# Stepwise substitutions in a nanobody against a HigA antidote protein

The target was a HigA-family addiction module antidote protein from Alphaproteobacteria.

Target sequence: MLKSPITTDDLLPNPHPGAGFREDLFEAGDISIEETAAATGLSVNALNGFLDGTHRVDADFDLRFGRYFGFSKGFFLRLQNAYDLEEVQRAAGAEIDRIQPRVEHAA

Starting nanobody, numbered sequentially: DVQLVESGGGLVQAGGSLRVSCAASGRISSSGAMGWFRQAPGKEREFVAAITWTYGLTYYADSVKGRFTISRDSAKNTVYLQMNSLKPEDTAVYYCAAGRSAFGFSPSGRGGPDYWGQGTQVTVSS

The two are predicted to dock like this:
């Protein structure tokens, strides 16, 4: 572990939209990926990818998965957007911050 | 392990406001969430509000939406519930809770969140 509270880097890992749900869904023993796929119409590959952070949440996924588990429309899309913005900021934030905002011209 | 300590409960007149706090001792998972449940005498414990830890996305029960606001201070490892326009029906013990994901706060979540506080009493008098 590098270090910790001396700097602001890496205070928490960037959680992908499915982070933590594998443990919550399947450690109780009565919800399976196969059952979820059958009920939602999502593929097992999409569900595993969501849980592992390798499958991007789109609107179809959000509506199906969220409906089945009782989340409001768009909840997982908002998580995906927050994750994507943070990933780009971590990878290219210094370059992006050097972009000069466009100033309106006098008429 | 996470220990949760609620504070700020009390007696308030209907129409009034109250703010309860919950301090966590220990690390909240980056994928996790914190929130509040309540239980009135003789009733089942019910979800009130939750907030995801890293991004601050909020989620409310219909019965409190528009009147209650959940927020967090990640530097203090603390969540707050601002309760406005209180009604006698809001009288309950309010429990702070924390989980590894938002799933524990969903209506379909079995067993609820992983960690619970001991509760703080909120009493709304007519």
């Amino acid at each position: 572990m590098l270090k910790s509270p001396i700097t602001t880097d890496d205070l928490l890992p960037n959680p992908h939209p499915g982070a933590g749900f594998r443990e919550d869904l399947f450690e109780a023993g009565d919800i399976s990926i196969e059952e979820t796929a059958a009920a939602t119409g999502l593929s097992v590959n999409a569900l595993n990818g969501f849980l592992d952070g390798t499958h991007r949440v789109d609107a179809d996924f959000d509506l199906r998965f969220g409906r089945y588990f009782g989340f409001s429309k768009g909840f997982f899309l908002r998580l995906q957007n927050a994750y994507d913005l943070e990933e780009v900021q971590r990878a290219a934030g210094a370059e992006i911050d050097r972009i000069q905002p466009r100033v309106e011209h006098a008429a | 392990d996470v220990q949760l300590v609620e504070s700020g409960g009390g007696l308030v007149q209907a129409g009034g406001s109250l703010r309860v706090s919950c301090a966590a001792s220990g690390r909240i998972s980056s994928s996790g969430a914190m929130g509040w449940f309540r239980q009135a005498p003789g009733k089942e414990r019910e979800f009130v509000a939750a907030i995801t830890w890293t991004y601050g996305l909020t989620y409310y029960a219909d019965s409190v939406k528009g009147r209650f606001t959940i927020s967090r201070d990640s530097a203090k490892n603390t969540v707050y519930l601002q309760m406005n326009s209180l009604k006698p029906e809001d009288t309950a013990v309010y429990y702070c809770a924390a989980g590894r994901s938002a799933f524990g706060f969903s209506p379909s979540g079995r067993g609820g969140p992983d960690y619970w506080g001991q509760g703080t009493q909120v009493t709304v008098s007519s």

All structures and effects described here were computed, not measured by experiment.

## Step 1: S108K and G112R

In CDR3, S108 lay against target F69 and hydrogen-bonded to its backbone, while G112 had no stable partner. As a result of the pair, predicted affinity was gained, and this variant became the reference. K108 bonded to F69 backbone to backbone and reached target G70; R112 grazed target A28. Longer side chains may have extended the interface, though neither was tested alone.

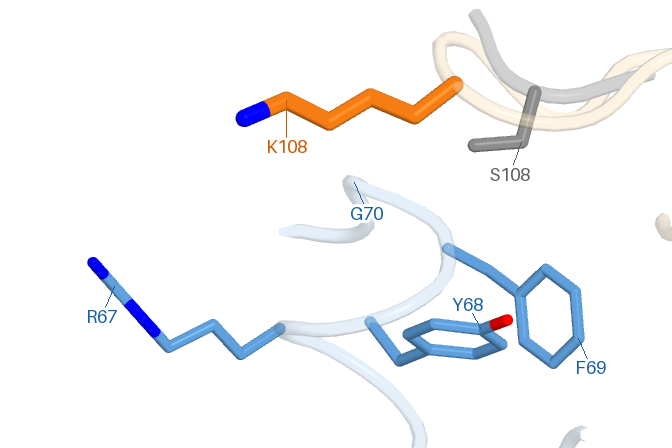
S108K near target F69 and G70, with the old side chain gray, the new one orange and target residues blue. The close-ups each come from a single predicted structure, whose polar contacts are dashed; the discussion ignores those that don't recur across predictions.

## Step 2: F103W

F103 in CDR3 sat among target F21, D24, L25 and F69. Predicted affinity following its replacement by tryptophan turned out lower. W103 kept those neighbors and added target F71, so I suspect the larger ring fitted this mostly hydrophobic pocket less comfortably.

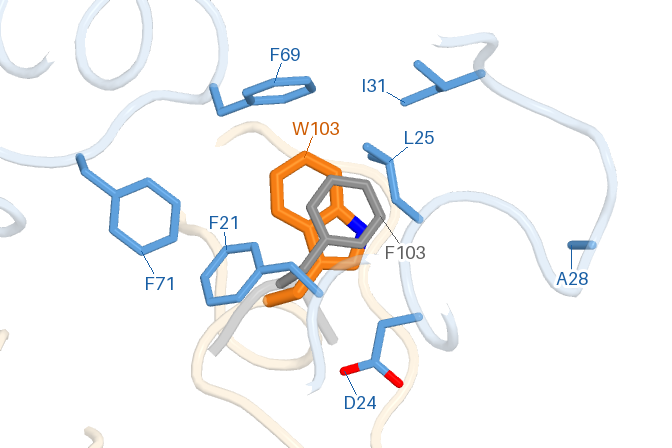
F103W amid target F21, D24, L25, F69 and F71.

## Step 3: S101H

S101 in CDR3 rested on target G20 and F21 and hydrogen-bonded to D24. Scoring the histidine suggested much poorer binding. H101 retained only G20, and the binder shifted, separating S31, A102 and F103 from target A19, F75 and L25, respectively. The site probably has room only for a small hydrogen-bond donor.

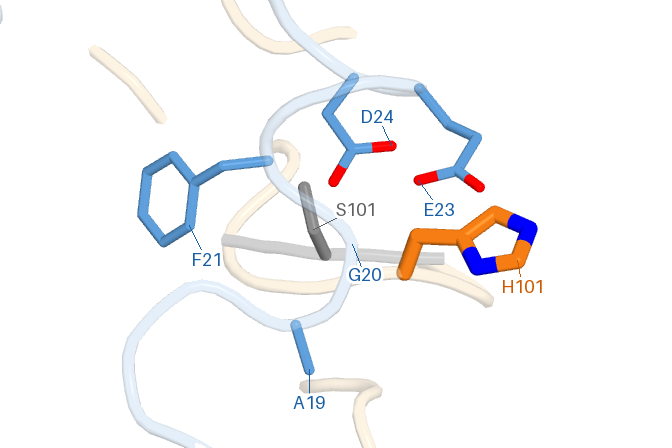
S101H beside target G20, F21 and D24.

## Step 4: F103N and S106F

F103 occupied its pocket, while nearby S106 touched target F71 and bonded to the backbone of F69. The double substitution was predicted to be strongly affinity-reducing. N103 lost F69, F106 lost the hydrogen bond, and binder A102 left target F21. Either a polar group in the pocket or the missing bond could have been responsible.

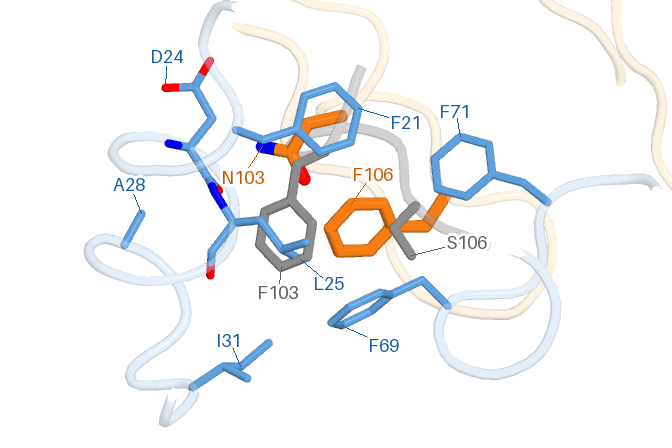
F103N and S106F near target F21, L25, F69 and F71.

## Step 5: L57S and R110Y

L57 in CDR2 covered target F75, R78 and L79, and R110 in CDR3 formed a salt bridge with target D30. With both replaced, much predicted affinity was lost. S57 only brushed R78, and Y110 only skimmed target L25 and F69. Hydrophobic cover and a charge pair disappeared together, and both plausibly mattered.

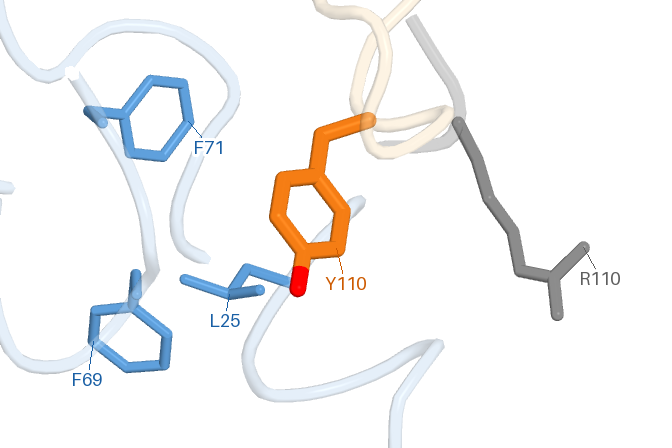
R110Y near target L25, F69 and F71, with the old binder superposed on the new pose.

## Step 6: S101K and A102W

S101 supplied the hydrogen bond to target D24, and its neighbor A102 nestled against target F21, F71 and F75. Modelled affinity following these substitutions turned out far lower. The variant could not be placed reliably, so its contacts are unknown. Two large side chains probably overfilled a closely fitting stretch of CDR3.

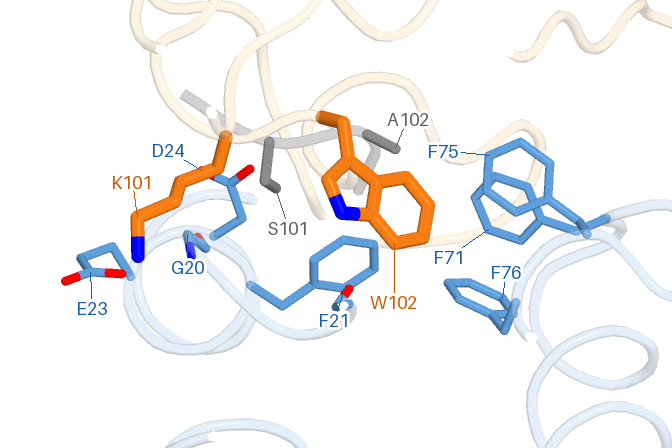
S101K and A102W laid onto the earlier pose, near target F21, D24, F71 and F75.

## Step 7: T52G and F103I

T52 in CDR2 touched target F75, and F103 held the pocket beside target L25. Scoring this pair suggested poorer binding. G52 lost its contact, whereas I103 kept the phenylalanine's neighbors and added target F71, and binder R110 met target I31. The gap at position 52 or the missing ring at 103 may have outweighed those additions.

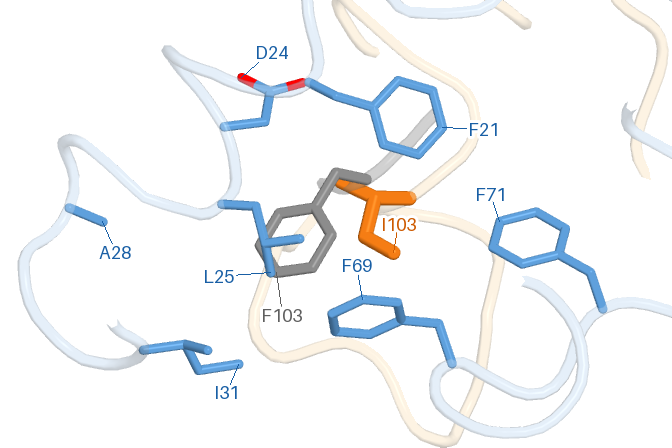
F103I among target F21, D24, L25, F69 and F71.

## Step 8: S31F

S31 in CDR1 lay against target A19. Phenylalanine here was an affinity-reducing change in the model. F31 kept A19 and also reached target P15, so the contacts alone do not explain the loss.

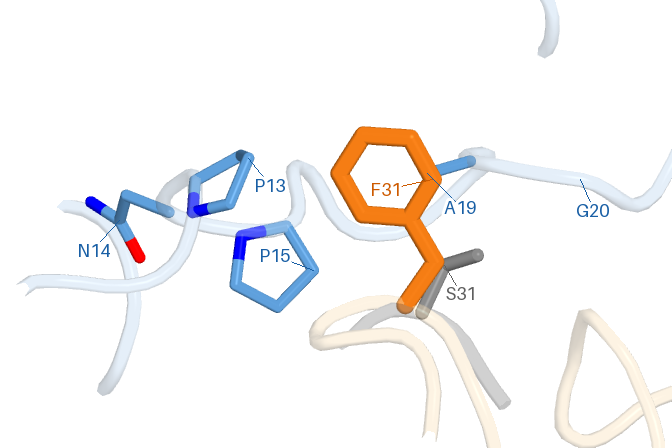
S31F beside target P15 and A19.

## Step 9: F103K

The ring of F103 was surrounded by target F21, L25 and F69, with acidic D24 alongside. As a result of the change to lysine, a great deal of predicted affinity was lost. No dependable binding geometry emerged. Burying a charge among hydrophobic residues likely cost more than D24 could repay.

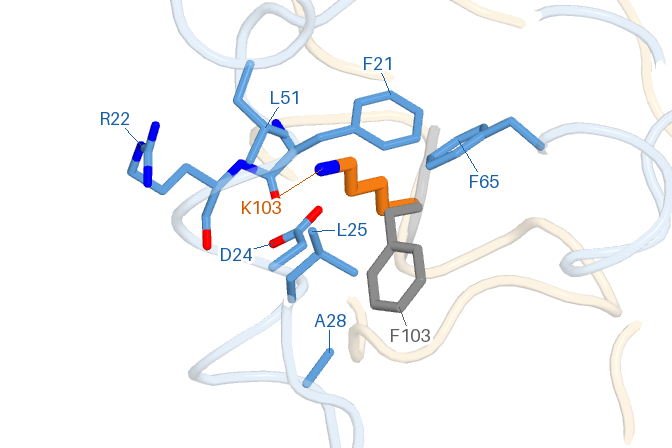
F103K laid onto the earlier pose, near target F21, D24 and L25.

## Step 10: T54N and G111D

T54 in CDR2 touched target P15, while G111 in CDR3 made no lasting contact. Computed affinity following the pair turned out much lower. N54 still touched P15 and D111 found no partner, leaving no obvious explanation. Perhaps CDR3 needed glycine's flexibility, or the added negative charge suited this acidic surface poorly.

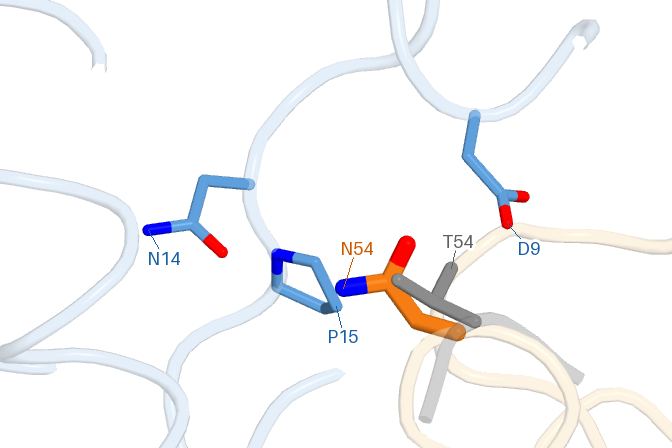
T54N near target N14 and P15.

## Step 11: Y59L and P107F

In the reference, Y59 in CDR2 leaned on target F71 and F75, and P107 in CDR3 touched F71. Scoring the two substitutions suggested better binding, and both were carried forward. L59 kept both phenylalanines, F107 reached target I31 and F69, and binder K108 released target G70. Leucine may have fitted the aromatic patch better while the new ring covered more hydrophobic surface, but their shares could not be separated here.

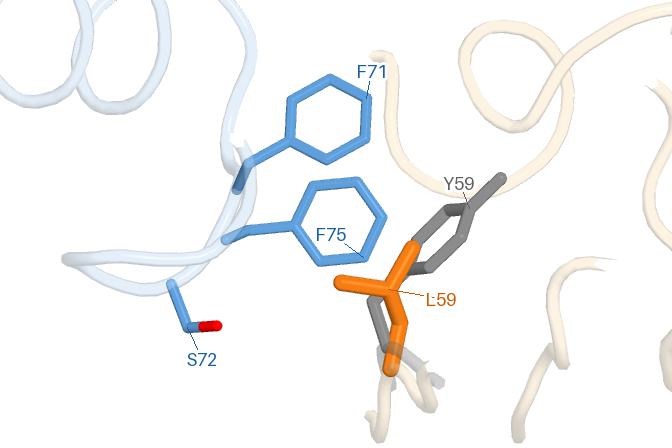
Y59L beside target F71, S72 and F75.

## Step 12: L57I

L57 lay across target F75, R78 and L79. Its isomer isoleucine was predicted to be affinity-enhancing and joined the reference. I57 had the same partners, but binder T58 gained a backbone hydrogen bond to R78. Branching nearer the backbone may have settled the CDR2 strand into position for that bond.

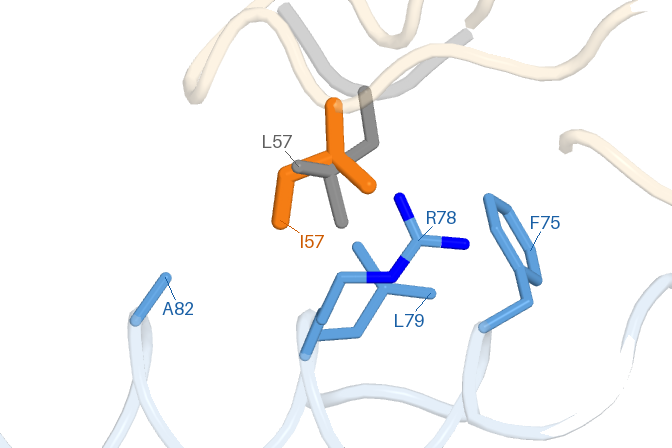
L57I against target F75, R78 and L79.

## Step 13: S31Y and G104H

S31 touched target A19, while G104 in CDR3 had no persistent contact. As a result of this pair, modelled affinity was lost. Y31 spanned target P15 and A19, and H104 met target D24. As in step 8, a ring at position 31 added contact without benefit, although the histidine could also have been at fault.

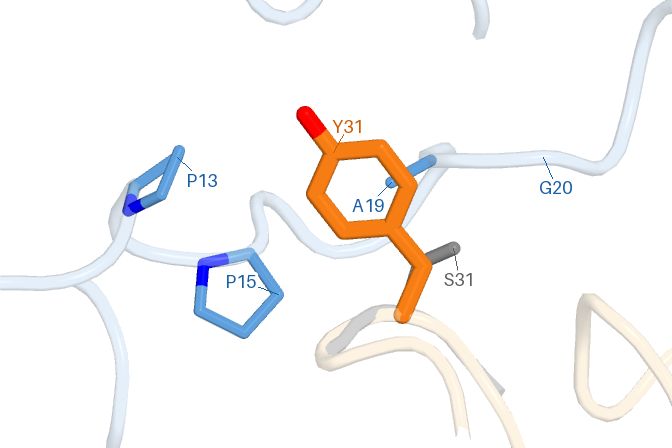
S31Y near target P15 and A19.

## Step 14: Y55M and S106E

Y55 in CDR2 hydrogen-bonded to target N14 and rested on P15, A82 and E86; S106 bonded to the backbone of target F69. Predicted affinity following the pair turned out far lower. M55 preserved the nonpolar contacts but lost the N14 bond, while E106 stayed against target F71 and traded its F69 bond for bonds to target S72. The new bonds apparently could not replace the original ones.

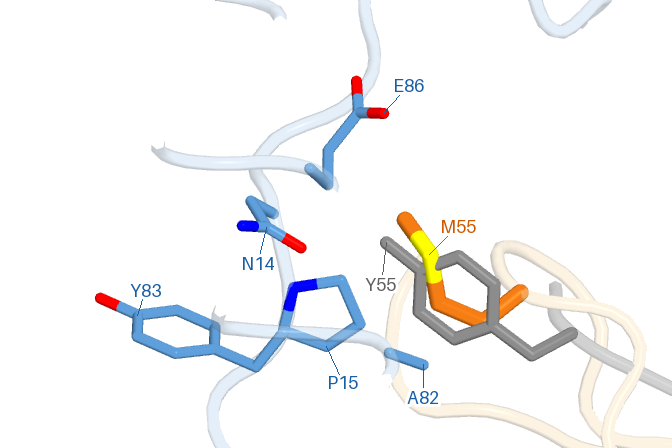
Y55M among target N14, P15, A82 and E86.

## Step 15: R27L and S31V

Within CDR1, R27 had no regular partner and S31 touched target A19. Scoring the pair suggested much poorer binding. Neither L27 nor V31 held a contact. Losing A19 alone seems too little to explain this, so an altered loop shape or the loss of positive charge may have contributed.

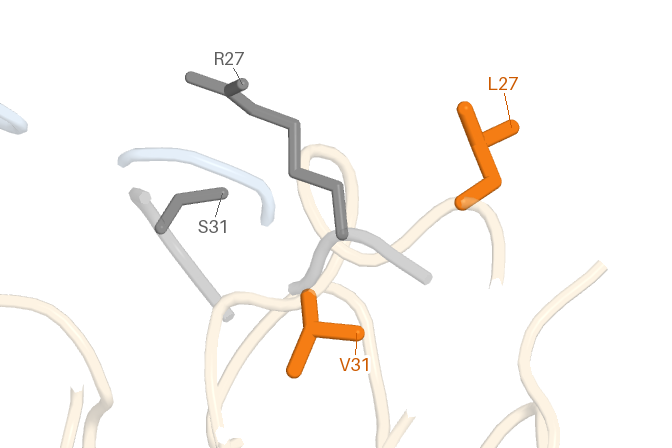
R27L and S31V, with the old binder superposed on the new pose and no target residue close enough to draw.

## Step 16: L59Y

L59 sat against target F71 and F75. Restoring the original tyrosine was a strongly affinity-reducing change in the model. Y59 touched the same residues, suggesting that shape or polarity made the difference. This isolated leucine's advantage, at least with I57 and F107 present.

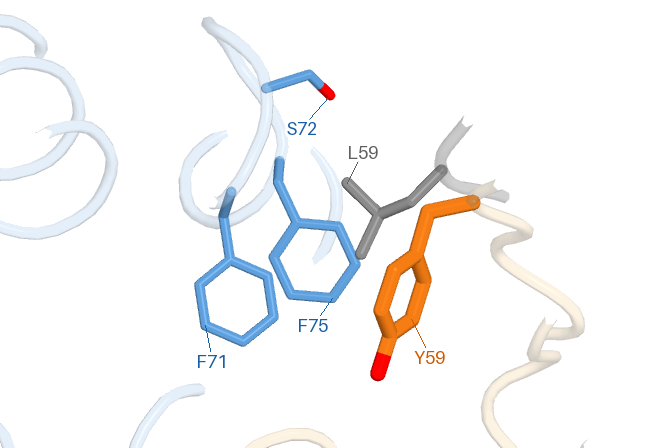
L59Y next to target F71, S72 and F75.

## Step 17: I57F and S101Y

I57 covered target F75, R78 and L79, and S101 bonded to target D24. With both made aromatic, predicted affinity fell sharply. F57 exchanged F75 for target A82, and Y101 kept only target G20. The binder shifted: S30 engaged target L12 and P13 and F103 reached target F71, but S31, Y55 and T58 lost their links to target A19, E86 and R78, respectively. The resemblance to step 3 points to crowding at position 101, though F57 may share the blame.

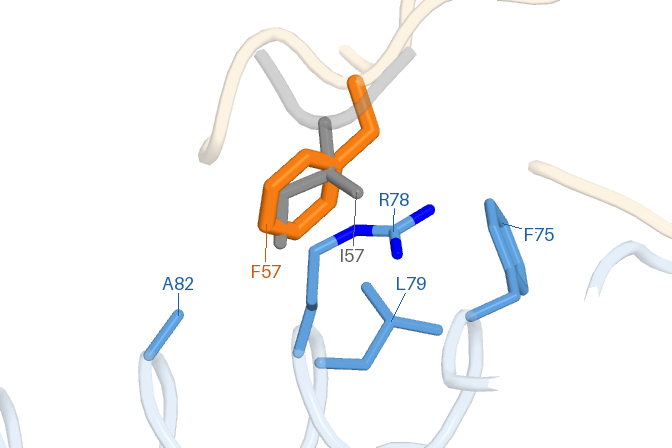
I57F near target F75, R78, L79 and A82.

## What this target wants from a binder

The best design came from step 12 and carried L57I, Y59L, P107F, S108K and G112R. Its interface was confidently modelled, and its predicted binding far exceeded that of the starting nanobody.

Final sequence: DVQLVESGGGLVQAGGSLRVSCAASGRISSSGAMGWFRQAPGKEREFVAAITWTYGITLYADSVKGRFTISRDSAKNTVYLQMNSLKPEDTAVYYCAAGRSAFGFSFKGRGRPDYWGQGTQVTVSS

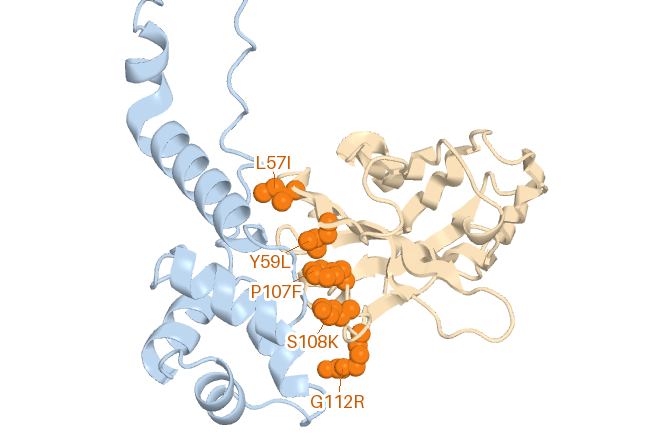
The final complex, with the target pale blue, the binder pale orange and substituted side chains as orange spheres.

In CDR3, the predictions favor a small hydrogen-bond donor at 101 for target D24, and phenylalanine at 103 for the pocket of target F21, L25, I31 and F69. Binder R100, never varied, paired with target D24 and E27. A small residue at 102 and serine at 106, bonding to the target F69 backbone, look worth keeping, though both were changed only in pairs. F107, K108 and R112 also arrived in pairs, and of these only F107 kept a steady contact in the final model, with target G70.

In CDR2, the predictions favor aliphatic side chains: isoleucine at 57 over target F75, R78 and L79, and leucine at 59 against target F71 and F75. Less certainly, they favor tyrosine at 55 to bond with target N14. In CDR1, serine at 31 fared better than every replacement tried.

The predictions argue against bulk at binder position 101, against charge or a larger ring at 103, and against aromatics at 31 or tyrosine at 59. Added contacts often accompanied weaker predicted binding, so a close fit that preserves the existing hydrogen bonds appears to be the better guide.